Nanobody substitutions against a SocA-like Panacea domain protein

Target, an antitoxin SocA-like Panacea domain-containing protein from Bacillota: MYSAKELSKYIINKCTIDEEYISNLQLQKILFYIQEYYLKKEKRAIFADEIYAWQFGPVVPEVYYEFCGYGAMPIYNEYNVEIDNEDRRIIDNIIEAKRAMKPWQLVEETHKKNGAWDRVYNQGRGNKQLIPIEYIEEY

Starting nanobody: QLQLVESGGGLVQAGGSMRLSCAASGSIEDIPMGWHRQAPGKQRELVAAIAGEEMLYDDSVKGRFTISRDNTKNTVYLQMNSLKVEDTAVYYCARLSFSSPGKPTYWGQGTQVTVSS

Folding the sequences together gives this model.
């Protein structure tokens, strides 16, 4: 199991080396989809950090604030983070698929009706509330 | 009904900067807001959006444009730097839908931005 910060640094490193840079918003959605994959397919969390329902979709706040200093700039930095070979193959596929999407399409996808985010966000009434991992696994 | 009025457009040389403003008739504090643009012969496209603490940018403007807002003035801004001829368009301020951020609920009238070489 990794921290969300370790995974975010791995994601950023891969995108930097590939010269396909991402923003903080894209990073947050990619983290969510990685966790969703593991909860649904592997029946386990890949990171323990909690995910919250923000207006533009799921967010890990500690990671968001780590990279918010980039503002409008894409994030580009190199990191040395060790990821198991089996996890790396899964995570790389998710990164490559999701970073190719337009940022607003990622937001729309995470906003799907009756999905984990939508159930918590509840048309604004659940803004910045915790998304239970059970919701991410089931919906 | 929320009214949106854009201002700040005009003519600018390539490489220059320009700041657009969008004054809203009411509170925008908890409302997702965005800037779209429509170039001649093109469809209207989302350029940047702001909701809460989050900002979203299209890949074509990432690193050059900055969206911000002043909730006390009910105003959304688009700071445009390193302008290119390809940025020439009518720019529209919009209130975005939570379910479809690329498909706004309300539009402003638009402000023309022309970038000359």
């Amino acid at each position: 199991m990794y921290s969300a910060k370790e995974l975010s640094k791995y994601i950023i490193n891969k995108c930097t080396i590939d010269e396909e840079y991402i923003s903080n918003l894209q990073l947050q959605k990619i983290l969510f989809y990685i966790q969703e994959y593991y909860l649904k397919k592997e029946k386990r969390a890949i990171f323990a950090d909690e995910i919250y329902a923000w207006q533009f979709g799921p967010v890990v706040p500690e990671v968001y604030y780590e990279f918010c200093g980039y503002g409008a700039m894409p994030i580009y930095n190199e990191y040395n983070v060790e990821i198991d070979n089996e996890d790396r193959r899964i995570i790389d596929n998710i990164i490559e698929a999701k970073r190719a999407m337009k940022p607003w399409q990622l937001v729309e996808e995470t906003h799907k009706k009756n999905g984990a985010w939508d159930r918590v966000y509840n048309q604004g009434r659940g803004n910045k509330q915790l998304i239970p991992i059970e919701y991410i696994e089931e919906y | 009904q929320l009214q949106l009025v854009e201002s700040g457009g005009g003519l600018v040389q390539a490489g220059g900067s320009m700041r657009l403003s969008c004054a809203a008739s009411g509170s925008i504090e908890d409302i997702p807001m965005g800037w779209h643009r429509q170039a001649p012969g093109k469809q209207r496209e989302l350029v940047a959006a702001i909701a809460g603490e989050e900002m979203l940018y299209d890949d074509s403007v990432k690193g050059r444009f900055t969206i911000s807002r002043d909730n006390t003035k009910n105003t959304v801004y688009l700071q445009m730097n390193s302008l290119k001829v390809e940025d020439t368009a009518v720019y529209y301020c919009a209130r975005l839908s939570f379910s479809s951020p690329g498909k706004p609920t309300y539009w402003g009238q638009g402000t023309q931005v022309t970038v000359s070489s």

The site combines target loops bearing W54, Q55, F56 and A72 with helices bearing L25, Y64 and W104. The binder starts out leaning on CDR2, whose E53, E54 and D58 pair with target K128, K29 and K102, respectively. Numbering is sequential along each chain, not an antibody scheme. All structures and outcomes here come from computation, not experiment.

Step 1. Consider A49G, D58G, F98L and G102P, which together are predicted to worsen binding greatly. In CDR2, G49 retreats from target F56 and G58 drops the salt bridge to target K102. In CDR3, L98 adds contacts with target F56 and H111, while P102 stays peripheral. The CDR2 losses may outweigh the gains; the starting design remains the incumbent.

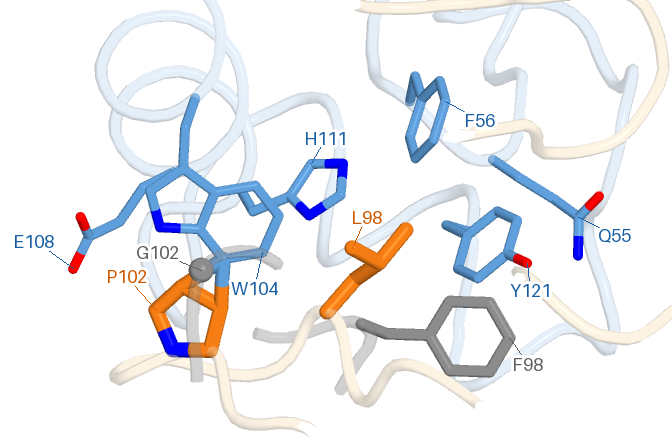
F98L and G102P near target Q55, F56, W104 and H111, with old side chains gray, new ones orange and target residues blue. These views use one predicted model apiece and draw its polar contacts as dashes; the text follows the consensus of the predictions, so the two can differ.

Step 2. The P101V variant is compared with the incumbent, and its predicted binding is about equivalent. This CDR3 residue exchanges packing against target E108 for a backbone hydrogen bond to it and contact with target W104 and V107. The trade appears even and is not kept.

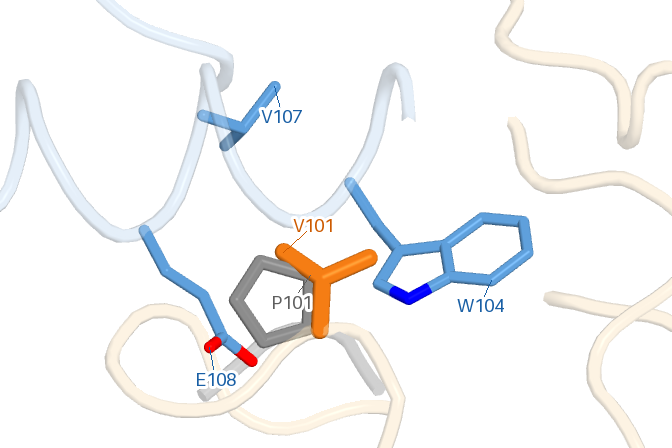
P101V beside target W104, V107 and E108.

Step 3. In the model, A51G makes the binder stickier toward the target. Without its methyl group, this CDR2 residue only grazes target Q55 and F56, and binder P32 settles against them instead. Binder E54 gains target L25 but loses its hydrogen bond to the target F56 backbone. Glycine may make room for CDR1; this variant becomes the incumbent.

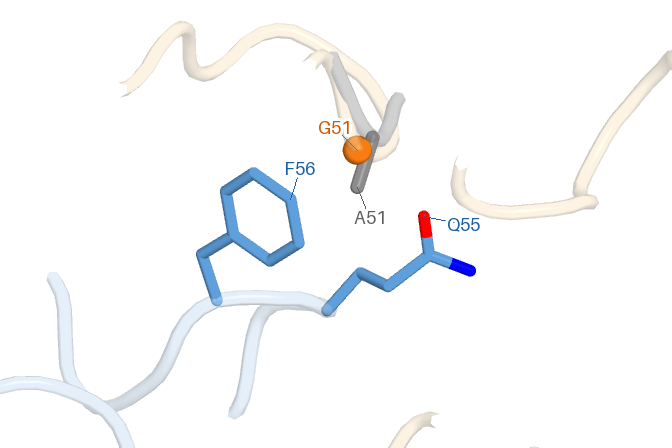
A51G beside target Q55 and F56.

Step 4. Consider I50L, G51D and D58S, which are expected to weaken binding sharply. No reliable complex emerges, so the new contacts are unknown. Aspartate may crowd the space beside target Q55 and F56, and serine cannot form a salt bridge with target K102. The set is dropped.

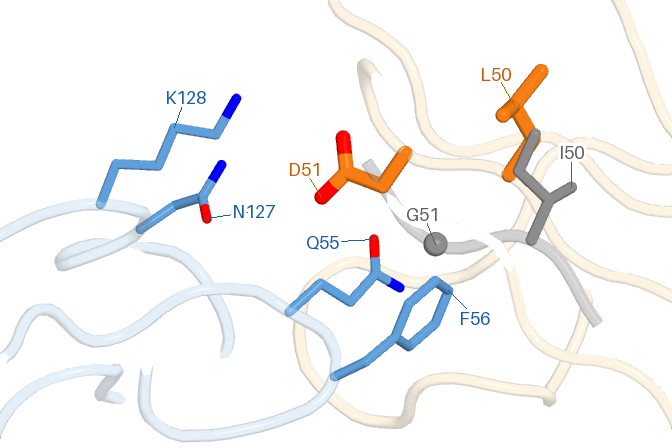
G51D and I50L near target Q55, F56, N127 and K128.

Step 5. The D30T, I50Y, E53F, S100N variant is judged far worse than the incumbent in predicted binding. Its placement is uncertain. It adds aromatic bulk to CDR2 and removes the charge facing target K128, but no single substitution can be blamed.

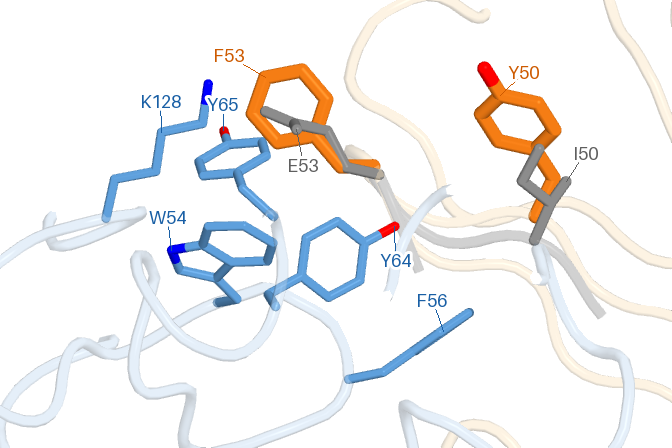
E53F and I50Y near target W54, F56, Y65 and K128.

Step 6. G51K, E53K and E54T leave the modelled binder much less sticky, with no dependable docking. The acids that paired with target K128 and K29 are gone and lysines enter the same loop, so charge mismatch is a plausible cause.

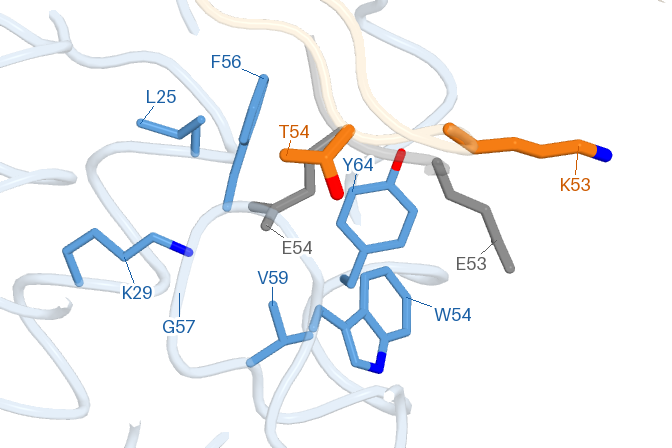
E54T and E53K, overlaid on the earlier design's pose, near target K29, W54 and F56.

Step 7. Consider E53L alone, which greatly worsens predicted binding. Leucine keeps the packing on target W54 and the backbone hydrogen bond to target Y64, but loses the polar links to target Y65 and K128. Framework hydrogen bonds to target Q26 and A72 also disappear. In this incumbent, the glutamate seems to help seat the binder.

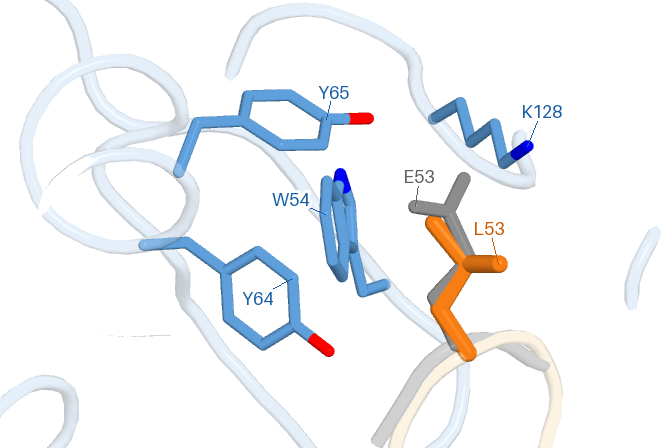
E53L among target W54, Y64, Y65 and K128.

Step 8. The G102E variant is weighed against the incumbent, and its computed binding is worse. The new CDR3 side chain reaches target W104 but brings negative charge close to target E108, which binder P101 stops packing against. Repulsion likely costs more than the packing returns.

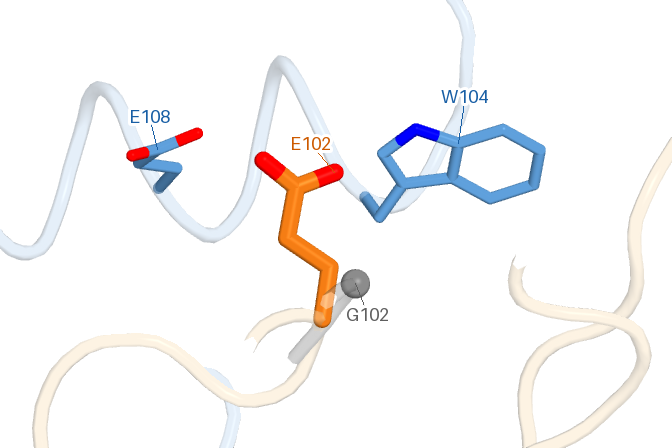
G102E beside target W104 and E108.

Step 9. In the model, F98T makes the binder about as sticky as before. Threonine gives up the ring's contact with target Q55 but retains the backbone hydrogen bond to target H111. Binder P101 shifts from target E108 to F56 and V107, perhaps compensating. The incumbent keeps F98.

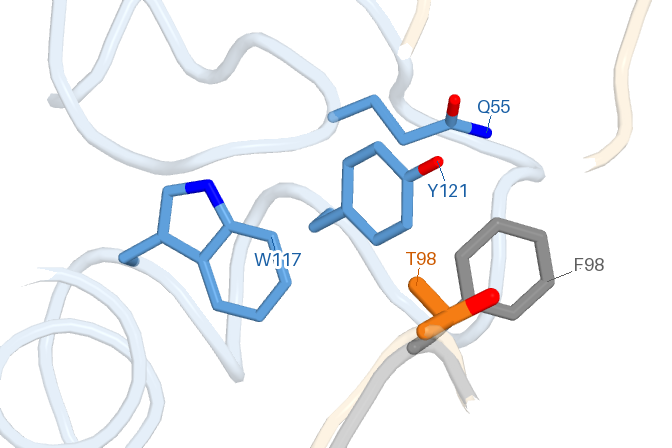
F98T near target Q55, W117 and Y121.

Step 10. Consider P32D, G52R and D58T, which are predicted to harm binding severely. The complex is too uncertain to read. Possible costs include losing proline's fit against target Q55 and F56, placing arginine near target K128, and leaving target K102 unpaired.

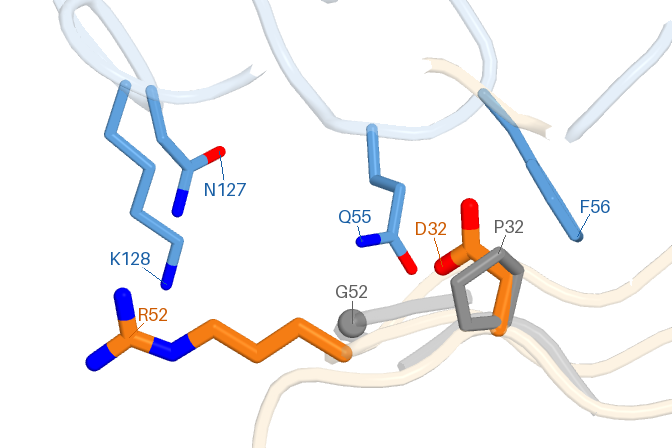
P32D and G52R, overlaid on the earlier design's pose, near target Q55, F56 and K128.

Step 11. The D58W variant comes out far below the incumbent in predicted binding. Tryptophan loses the salt bridge to target K102 and finds no lasting contact in return. Binder P32 also leaves target F56, and binder G63 loses its backbone hydrogen bond to target A72. A small acid appears better suited here.

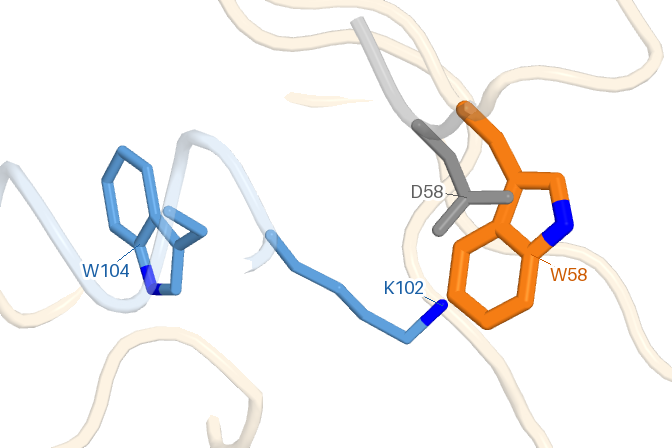
D58W near target K102 and W104.

Step 12. Y57F renders the modelled binder less sticky. The CDR2 ring still rests on target A72, but binder G63 loses its hydrogen bond there, and binder E54 trades target L25 for a hydrogen bond to the target F56 backbone. The contacts do not clearly explain why the hydroxyl matters. Tyrosine stays.

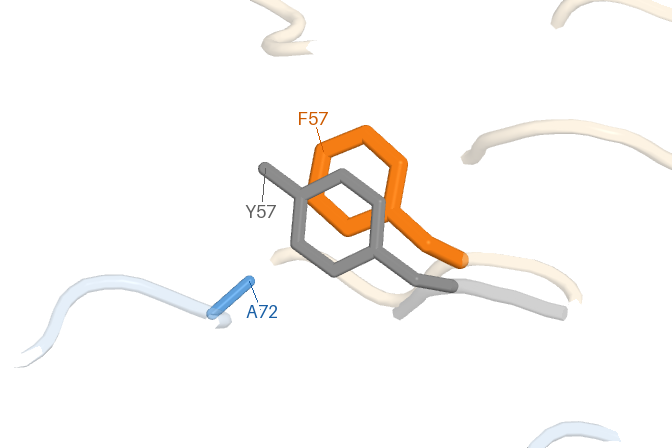
Y57F beside target A72.

Step 13. Consider M55I and L96F, which together improve predicted binding. Both positions previously contributed little contact; now I55 in CDR2 meets target A72 and F96 in CDR3 meets target W104. This hydrophobic packing may outweigh the lost hydrogen bonds from binder E53 to target Y65 and from binder G63 to target A72. Both substitutions carry forward.

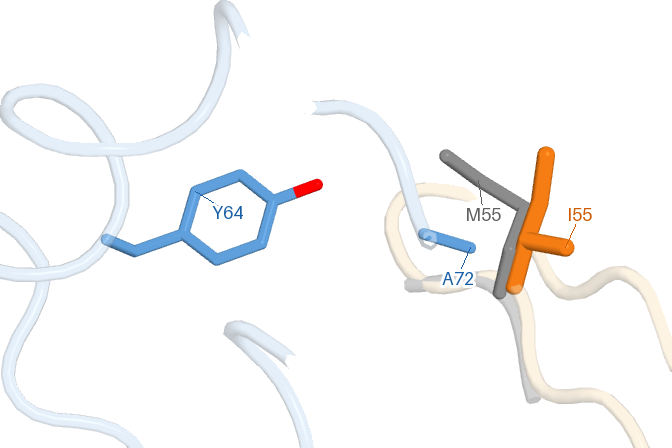
M55I near target Y64 and A72.

Step 14. The L56I, Y57F, D58R, P101L variant is set against the new incumbent, and its predicted binding is far worse. Binder L101 leaves target Q55, W117 and Y121 for F56 and V107, while binder I56 swaps target P103 for F56. Binder R58 finds no partner, though the aspartate was by now only brushing target K102. Binder F96 and K62 also lose contacts, suggesting a broad disturbance.

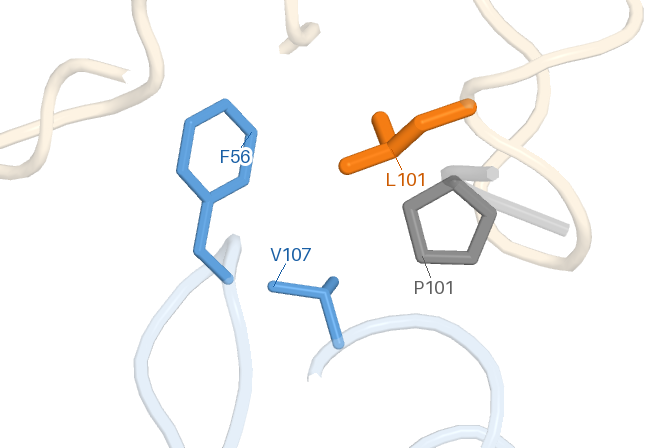
P101L near target F56 and V107, with the old binder overlaid on the new pose.

Step 15. In the model, G52L leaves stickiness essentially unchanged. The CDR2 hydrogen bond to target Q55 uses the backbone and survives, while binder K62 loses its bond to target Q26. Leucine seems to fit without adding anything and is not adopted.

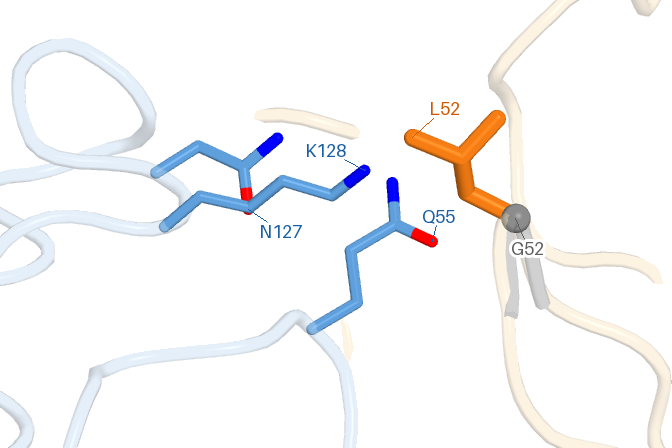
G52L near target Q55, N127 and K128.

Step 16. Consider D58Y and P101F, which are expected to reduce binding greatly. Binder Y58 makes no stable contact. Binder F101 leaves the proline's patch for target F56, W104 and V107, while binder F96 loses target W104. The rings may compete for that surface, though the substitutions are not separated. The incumbent stands.

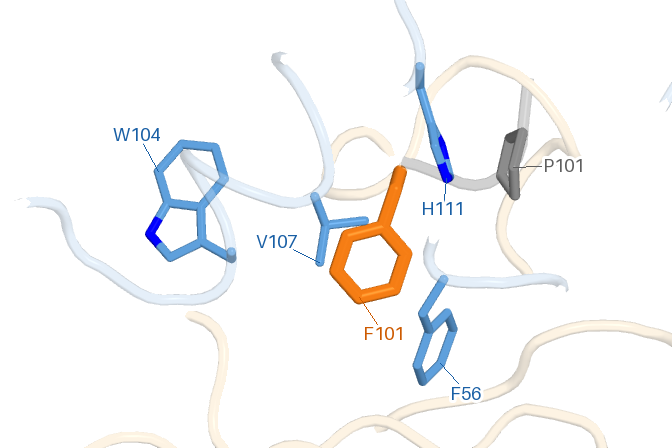
P101F near target F56, W104 and V107, with the old binder overlaid on the new pose.

Step 17. The E53L, S97E, S100G, P101G variant is judged better than the incumbent in predicted binding. Binder L53 keeps target W54, but the salt bridges to target K128 and K29 vanish. In CDR3, E97 and G101 contribute little contact, the G100 backbone hydrogen-bonds to target D118, and F98 gains target Q55 and F56. A more flexible CDR3, or the altered background, may offset the penalty E53L carries in step 7. All four are kept.

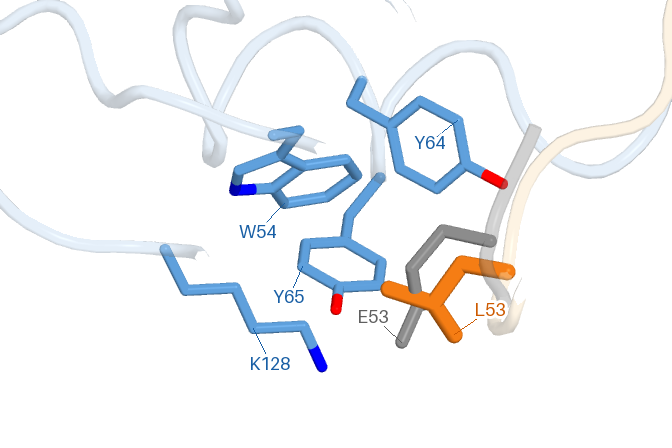
E53L with target W54, Y64, Y65 and K128.

Step 18. I31L, G52D and G102T make the modelled binder stickier. Binder D52 retains the backbone bond to target Q55 and adds a hydrogen bond to target N127 and a salt bridge with target K128. Binder T102 nestles against target W104, V107, E108 and H111, where glycine had no lasting contact. L31 in CDR1 stays off the target, and binder G100 loses its bond to target D118. The new contacts plausibly explain the gain, though no substitution is isolated. All three are kept.

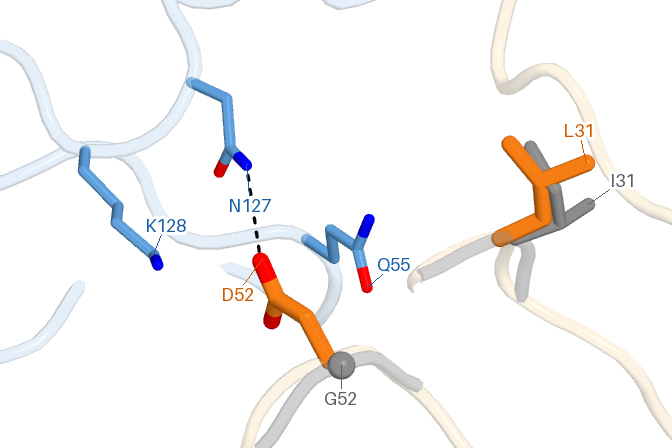
G52D and I31L with target Q55, N127 and K128.

The step 18 design is the best overall, with predicted binding far better than the start and a confidently modelled interface. It carries I31L, A51G, G52D, E53L, M55I, L96F, S97E, S100G, P101G and G102T.

Final sequence: QLQLVESGGGLVQAGGSMRLSCAASGSIEDLPMGWHRQAPGKQRELVAAIGDLEILYDDSVKGRFTISRDNTKNTVYLQMNSLKVEDTAVYYCARFEFSGGTKPTYWGQGTQVTVSS

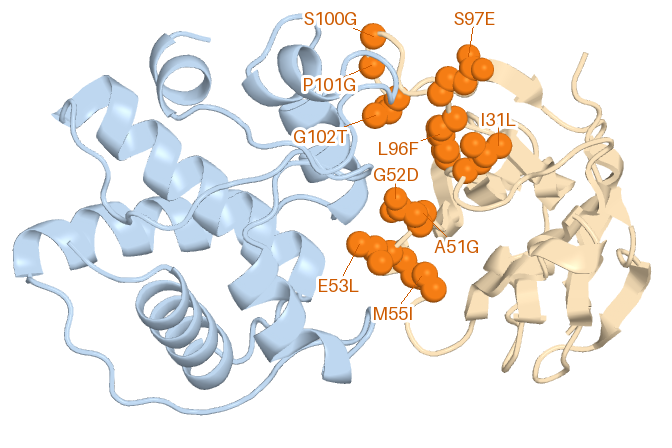
The final complex, with the target pale blue, the binder pale orange and side chains that differ from the start as orange spheres.

The predictions favor hydrophobic cover for the target's aromatic surface. In CDR2, L53 and E54 lie on target W54, L56 on target L25, P103 and W104, and I55 and Y57 on target A72, with tyrosine preferred to phenylalanine at 57. In CDR3, F96 meets target W104 and F98 spans target F56, W104, H111, W117 and Y121, although threonine is tolerated at 98 in an earlier background. Glycine at binder 51 is the only improvement isolated by a single substitution.

They also favor an acid within reach of target K128, supplied from binder 53 at the start and 52 at the end, and a small neutral side chain such as threonine at binder 102. Binder D58 is worth retaining: every variant replacing it fares far worse, even though its salt bridge fades in later designs. The predictions argue against negative charge beside target E108 and, less certainly because the substitutions come in groups, against positive charge in CDR2, charged residues at binder 51 and bulky ones at binder 101.